A serine sits on a loop of the target, flanked by a leucine and a tyrosine, offering both its backbone and its hydroxyl for hydrogen bonds. The target is a streptococcal protein with a Phage-Barnase-EndoU-ColicinE5/D-RelE like nuclease 3 domain, and the binder is a nanobody, numbered sequentially along its chain. Every structure and binding effect described here is predicted by computation, not measured.

Target: MQKVTEVGKFSQEIITEFGLSYNENDPIILAKNRKKHMLKRHGDEFADFEKTYSQIPDILTTPDYVGLHPDGKSLQFVKLLEENTLVAVRLDPKNGSVRTMYPLTDNKLKNYLDAKRMRKM

Starting nanobody: QVQLQESGGGLVQPGGSLRLSCAASGSTSSILSMGWYRQAPGKQREQVATIQFTGITGYADSVKGRFTISRDNAKNTVYLQMNSLKPEDTAVYYCNAFSYTPEEGWEHSWGQGTQVTVSS

Co-folded model of the target and the binder:
């Protein structure tokens, strides 16, 4: 049985801004098995993976930038931390699901902004 | 730019049914979701139903089980099937499309609205 934790909620602002099919306060969850996946894919990219992983709720609750991927399948939350971090949330029928996180360079953030893929919060 | 044309509103008795249609034209490949909103006199516009083009649908609590949103895969047209209509469903119904392009960013487009009146 896969354990999940609620790590965020969809705000009405984000639902309306991105034309999403949720109600206010619908949950964003994180399954425990996703940590192993994130470590495998991106663990070496962080100076302190465990610290940033523990901050996922803060990233989702008070992001500095949010964008909807052009394919419409995921939201991307960005917070300017010691290591700027992007958290990707898949849009499932009843909830968001955290899929991955990775650090974000200043150049990559600029590229997202130039492509109008991020909204400043 | 996306243009929206609504149809299907009208006068119906309580318990009756209506089907609203919204056809999108213009830059339709940029659309990521479409939906229906409504506004009754003296009230704020409220979301009724939304369909993301991934297939995810959502409904306001007040219409769950009575209204169904669907999309014609080929035609960028969405429908709102409204069953078991009640007087409190009386409102102007607006179609909305949400789209993204690199030139415009995220954009909402709105139809002009179609009146639905549920009365004896």
């Amino acid at each position: 049985m896969q354990k999940v934790t609620e790590v965020g909620k969809f705000s009405q602002e984000i639902i309306t801004e991105f034309g999403l099919s949720y109600n206010e306060n619908d949950p964003i969850i994180l399954a425990k098995n996703r940590k192993k996946h994130m470590l495998k894919r991106h663990g070496d990219e962080f100076a302190d993976f465990e610290k940033t992983y523990s901050q996922i709720p803060d990233i989702l609750t008070t992001p500095d930038y949010v964008g909807l991927h052009p394919d419409g399948k995921s939201l991307q939350f960005v917070k300017l931390l010691e290591e700027n971090t992007l958290v990707a949330v898949r849009l499932d029928p009843k909830n968001g699901s955290v899929r991955t996180m990775y650090p974000l360079t200043d150049n990559k953030l600029k590229n997202y902004l130039d492509a109008k893929r991020m909204r400043k919060m | 730019q996306v243009q929206l044309q609504e149809s299907g509103g009208g006068l119906v008795q309580p318990g009756g049914s209506l089907r609203l249609s919204c056809a999108a034209s213009g830059s339709t490949s940029s659309i990521l979701s479409m939906g229906w909103y409504r506004q009754a006199p003296g009230k704020q516009r409220e979301q009724v139903a939304t369909i993301q083009f991934t297939g995810i649908t959502g409904y306001a609590d007040s219409v769950k089980g009575r209204f169904t949103i669907s999309r014609d895969n080929a035609k960028n047209t969405v429908y709102l099937q409204m069953n078991s209509l009640k007087p409190e469903d009386t409102a102007v119904y607006y179609c909305n499309a949400f789209s993204y392009t690199p030139e415009e960013g995220w954009e909402h487009s709105w139809g002009q609205g179609t009146q639905v009146t549920v009365s004896s």

At the start, the nanobody's CDR2 lies along that serine, target Ser21, while CDR3 reaches the target's Phe18, Leu68 and the stretch from Ala115 to Arg119. Each trial makes swaps in the incumbent, the best design so far.

What happens with valine in place of Leu32 in CDR1 and lysine in place of Ile56 in CDR2?

Result: The pair is predicted to be damaging. Val32 rests against target Gly72. Lys56 adds hydrogen bonds to the target backbone at Ser21 and Pro93 but leaves Leu91 and Asp92, while binder Trp106 loses target Phe18, Gly67 and Lys116. The lost packing may outweigh the new bonds.

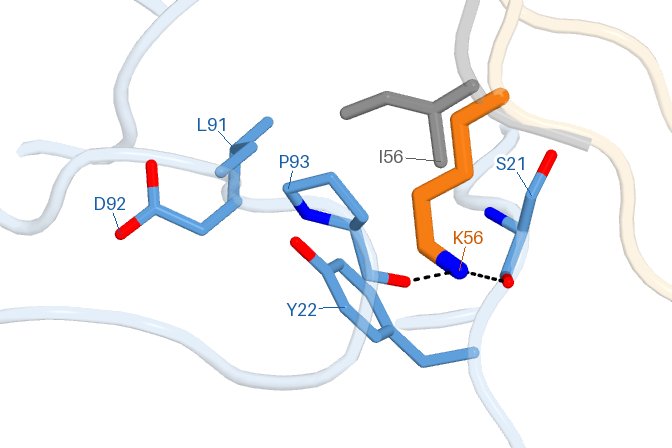
Lysine in place of Ile56 near target Ser21 and Pro93, with the old side chain gray, the new orange and target residues blue. Only one of the repeated predictions is pictured each time, with dashes for its possible hydrogen bonds; a bond that most other predictions lack is treated as absent in the text.

How about glutamate in place of Gln52 in CDR2 and tryptophan in place of Tyr100 in CDR3?

Result: The predicted effect is damaging. Glu52 gains a hydrogen bond to target Ser21 but leaves Leu20, and Trp100 bonds to the backbone of target Lys116 instead of Ala115. Binder Thr50 and Ile56 lose their backbone bonds to Ser21, a plausible cost.

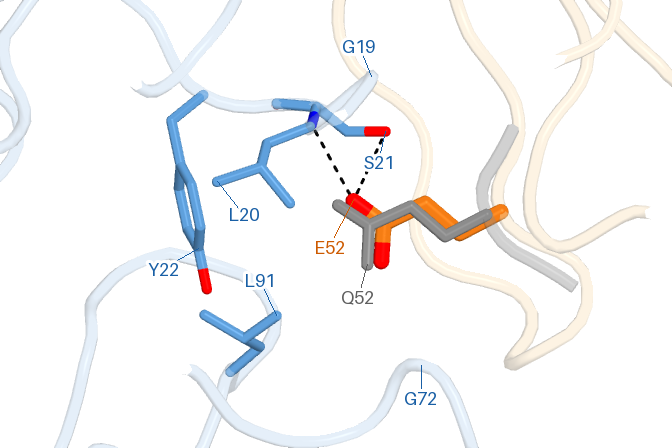
Glutamate in place of Gln52, beside target Leu20 and Ser21.

Within CDR2, what follows from leucine in place of Thr54 and proline in place of Thr57?

Result: These swaps are predicted to be severely damaging, and the nanobody cannot be placed reliably. Thr54 lies against target Lys73 in the incumbent, and Thr57 only grazes Ser21. Proline may distort the neighboring binder backbone.

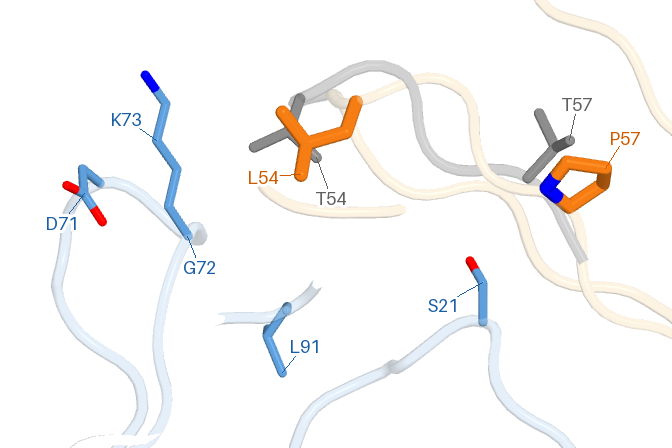
Leucine in place of Thr54 and proline in place of Thr57, near target Ser21 and Lys73.

And in CDR3, arginine in place of Phe98 with phenylalanine in place of Tyr100?

Result: The prediction is heavily damaging, with no dependable binding mode. The incumbent's Phe98 covers target Phe18, Gly19 and Leu68, an oily patch that probably suits a charge poorly. Phe100 also lacks the hydroxyl that likely bonds to the backbone of target Ala115.

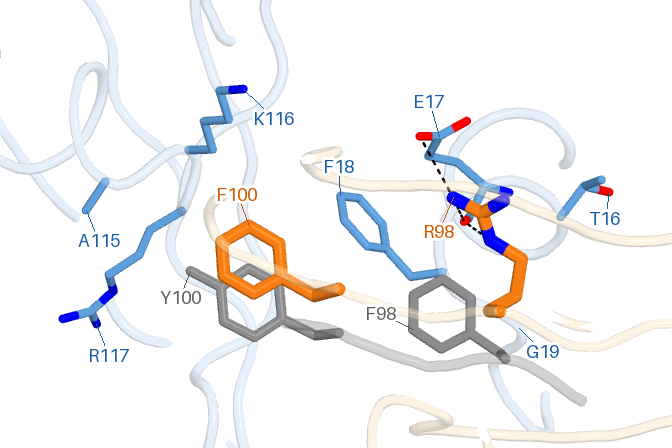
Arginine in place of Phe98 and phenylalanine in place of Tyr100, near target Phe18 and Ala115.

What comes of asparagine in place of Ser33 in CDR1 and tryptophan in place of Glu104 in CDR3?

Result: Together they are predicted to be damaging. Position 33 shifts its hydrogen bond from the backbone of target Gly19 to that of Phe18, while position 104 stays marginal. Binder Gln52 loses target Leu20 and binder Phe98 loses Gly19, suggesting a looser fit.

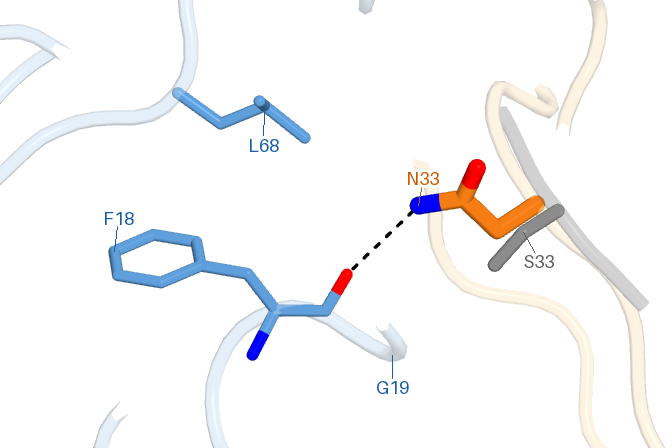
Asparagine in place of Ser33, beside target Phe18 and Gly19.

Suppose CDR2 takes proline in place of Ile51 and tyrosine in place of Thr57?

Result: This is predicted to be very damaging, leaving the complex uncertain. Both original residues merely brush target Ser21, so contacts explain little. Proline might disturb the strand carrying binder Thr50 and Gln52.

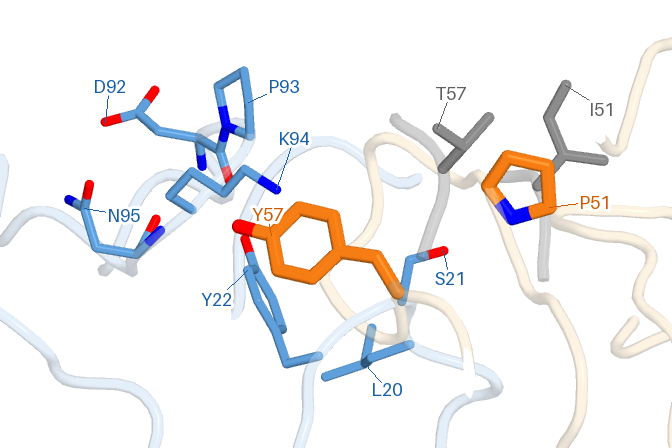
Proline in place of Ile51 and tyrosine in place of Thr57, overlaid on the earlier pose near target Ser21 and Tyr22.

What about methionine in place of Gln52 and, in CDR3, tyrosine in place of Trp106?

Result: The pair is predicted to be advantageous and becomes the incumbent. Met52 gives up a hydrogen bond to target Ser21 but packs against Leu91 as well as Leu20, fitting company for a flexible, nonpolar chain. Tyr106 keeps much of tryptophan's packing and adds hydrogen bonds to the target backbone at Leu68 and Arg117, plus one from its own backbone to Arg119. Either swap could supply the gain.

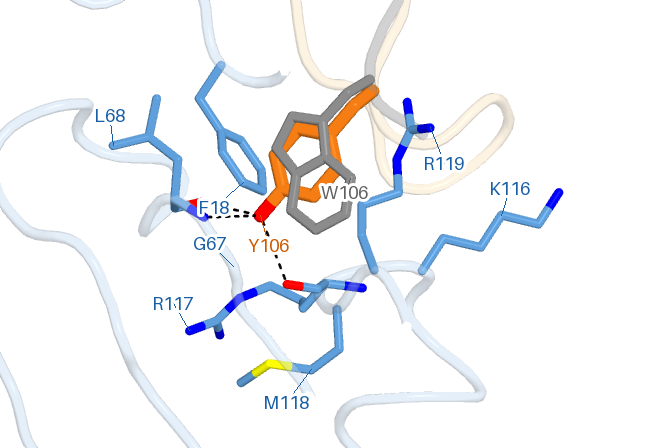
Tyrosine in place of Trp106, among target Phe18, Leu68, Arg117 and Arg119.

Where do we stand with glutamine in place of Tyr59 in CDR2 and arginine in place of Glu107 in CDR3?

Result: Predicted to be advantageous, both swaps join the incumbent. Gln59 keeps the backbone bond to target Asn23, position 107 goes from grazing target Arg119 to no lasting contact, and binder Thr50 loses a hydrogen bond to Ser21. The contacts do not explain the improvement.

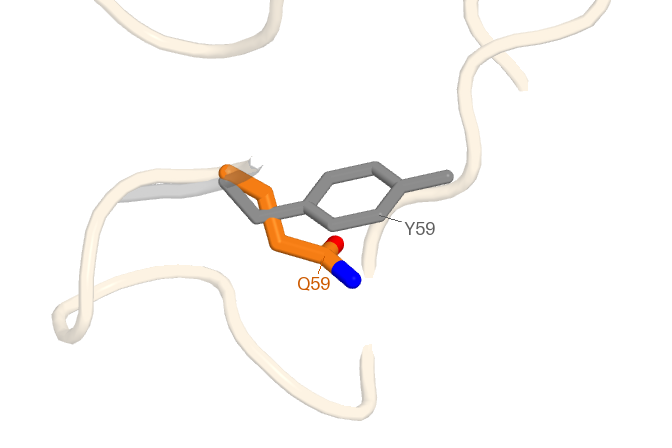
Glutamine in place of Tyr59, with no target residue close enough to draw.

What of isoleucine in place of Thr57 and glutamate in place of Tyr100?

Result: The change is predicted to be severely damaging, and no trustworthy arrangement emerges. The incumbent's Tyr100 packs against target Pro70 and Arg117 and bonds to the backbone of Ala115. Glutamate has neither its ring nor its hydrogen bond donor, which may matter more than the peripheral swap at 57.

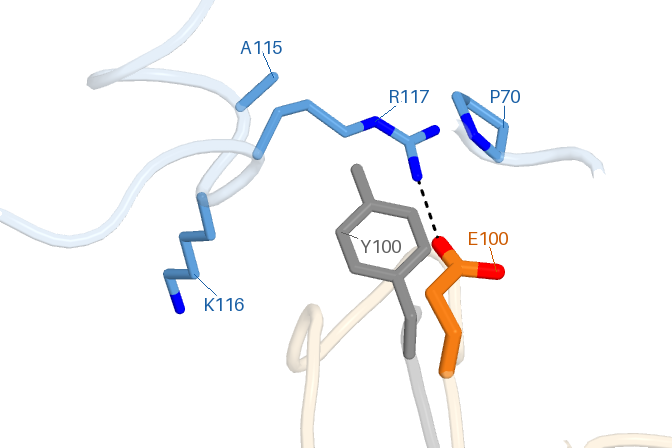
Glutamate in place of Tyr100, near target Pro70, Ala115 and Arg117.

How does CDR2 respond to tyrosine in place of Met52 and valine in place of Ile56?

Result: The predicted response is strongly damaging. Tyr52 reaches the backbone of target Gly72, while the shorter Val56 loses Asp92. Binder Leu32 and Phe98 both leave target Leu68, so the bulky ring may be shifting the nanobody off that patch.

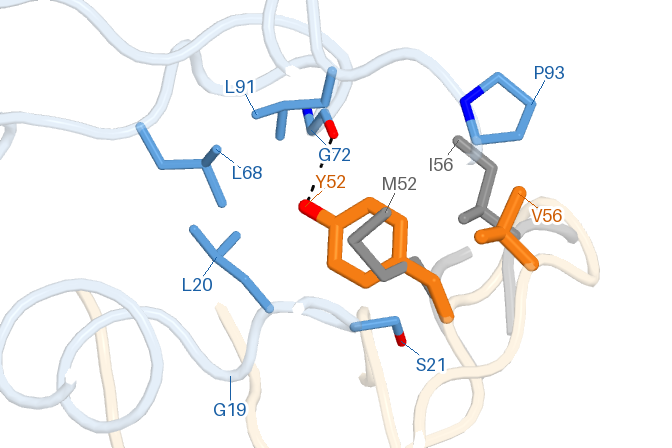
Tyrosine in place of Met52 and valine in place of Ile56, near target Leu20, Gly72 and Pro93.

What if we put leucine in place of Met52 and arginine in place of Tyr106?

Result: The combination is predicted to be very damaging, with the docking unresolved. Arginine removes the ring that lies against target Phe18 and Leu68 and would bring positive charge near target Arg117 and Arg119. Branched leucine may also fit less well than methionine.

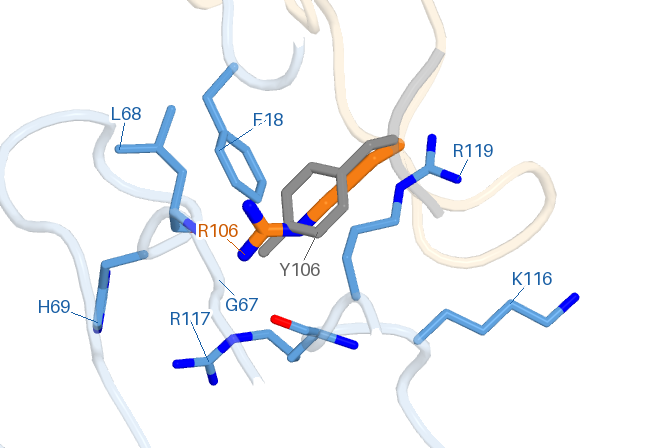
Arginine in place of Tyr106, overlaid on the earlier pose near target Leu68, Arg117 and Arg119.

What do aspartate in place of Ser33 and tyrosine in place of Phe98 bring?

Result: A heavily damaging effect is predicted, without a credible placement. Aspartate cannot normally donate a hydrogen bond as Ser33 probably does to the backbone of target Gly19. Tyrosine may force a hydroxyl against target Phe18 and Leu68.

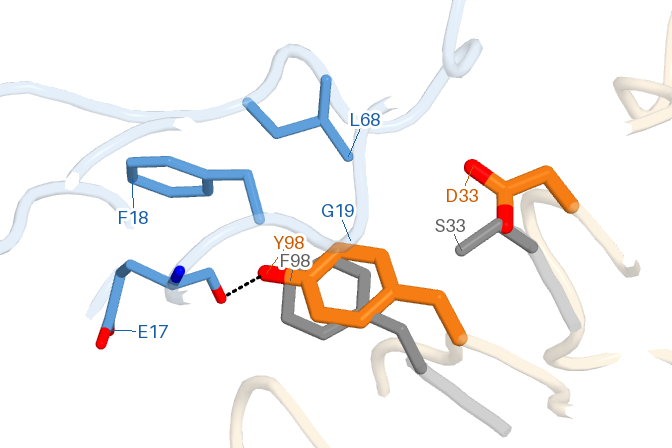
Aspartate in place of Ser33 and tyrosine in place of Phe98, near target Phe18, Gly19 and Leu68.

And threonine in place of Ile56 with leucine in place of Gly58, both in CDR2?

Result: They are predicted to be damaging. The nanobody docks differently: position 56 leaves target Ser21, Asp92 and Pro93 for Thr62, and Leu58 finds no steady partner. Reduced packing at 56 or added bulk at 58 could be responsible.

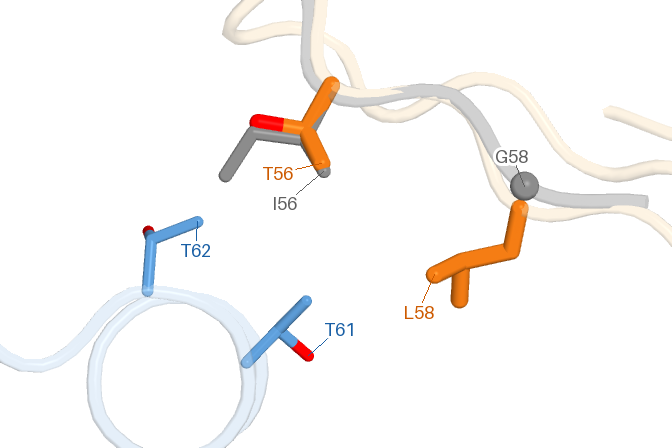
Threonine in place of Ile56 and leucine in place of Gly58, with the old binder overlaid on the new pose near target Thr61 and Thr62.

How does the design fare with serine in place of Phe53 in CDR2 and isoleucine in place of Thr57?

Result: This pair is predicted to be advantageous and gives a new incumbent. Position 53 still only skims target Asp71, and 57 only Ser21. Binder Thr50 regains its hydrogen bond to Ser21, though some packing is lost, including binder Met52 against target Leu91. The benefit may be indirect. Since Ile57 is tolerated here, Glu100 looks the likelier cause of the earlier collapse.

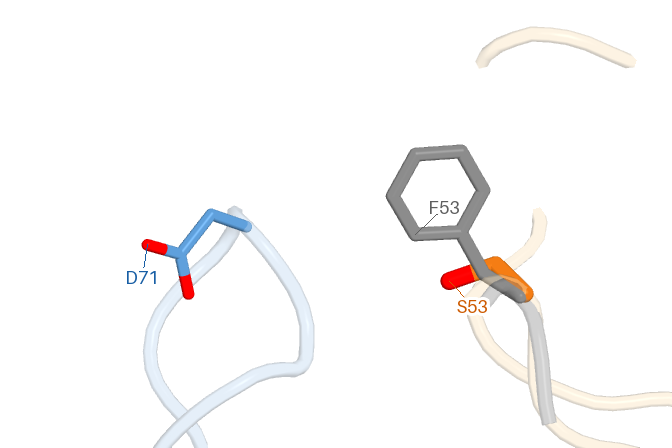
Serine in place of Phe53, near target Asp71.

What happens with tyrosine in place of Ile56 and, in CDR3, tyrosine in place of Gly105?

Result: The swaps are predicted to be severely damaging, and the model settles on no reliable complex. A ring may not fit where Ile56 meets target Asp92 and Pro93. Gly105 hardly reaches target Lys116, but its flexibility may help position binder Tyr106.

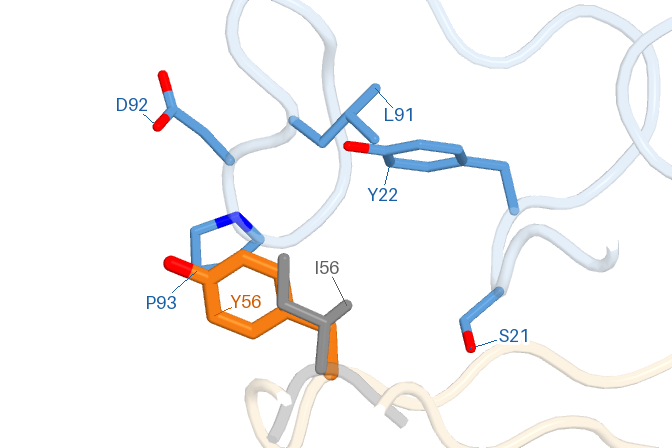
Tyrosine in place of Ile56, near target Ser21, Asp92 and Pro93.

What about threonine in place of Ser33 and proline in place of Tyr100?

Result: The prediction is strongly damaging. Thr33 keeps the bond to target Gly19 and adds packing there, but Pro100 abandons target Pro70, Ala115 and Arg117, and binder Tyr106 loses Phe18 and Gly67. Proline seems the likelier culprit.

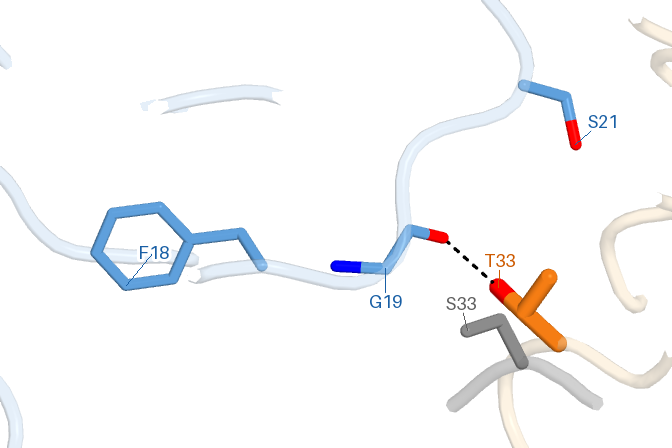
Threonine in place of Ser33, beside target Gly19.

The best design overall carries Met52, Ser53, Ile57, Gln59, Tyr106 and Arg107. It is predicted to be far better than the start, with a confidently modelled interface.

Final nanobody: QVQLQESGGGLVQPGGSLRLSCAASGSTSSILSMGWYRQAPGKQREQVATIMSTGIIGQADSVKGRFTISRDNAKNTVYLQMNSLKPEDTAVYYCNAFSYTPEEGYRHSWGQGTQVTVSS

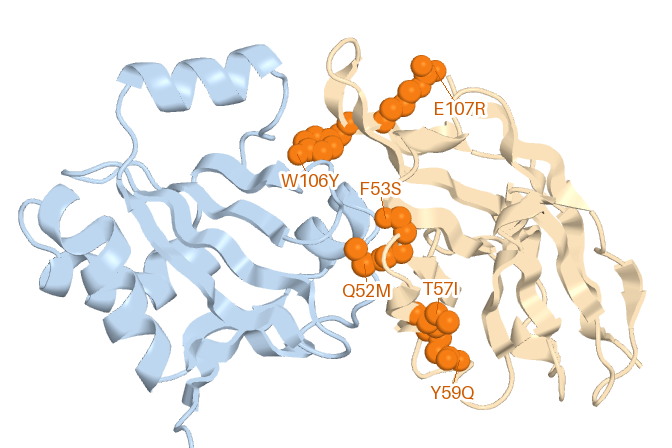
The final complex, with the target pale blue, the binder pale orange and the changed side chains as orange spheres.

What does this target want from a binder? Because swaps come in pairs, preferences at single positions are inferences. Along the target's loop from Gly19 to Asn23, the predictions favor hydrogen bonds from a small hydroxyl at binder position 33, from Thr50, and from the backbone at 56 and 59. They favor flexible, nonpolar methionine at 52 against target Leu20, and isoleucine at 56 against Pro93.

In CDR3 they favor aromatic rings: phenylalanine at 98 on target Phe18 and Leu68, and tyrosines at 100 and 106 that both pack and bond to the target backbone. They disfavor designs that put charge on those positions or at 33, 52 or 56, large rings at 52 or 56, or proline at 51, 57 or 100. Extra hydrogen bonds alone do not ensure better predicted binding when existing contacts are lost.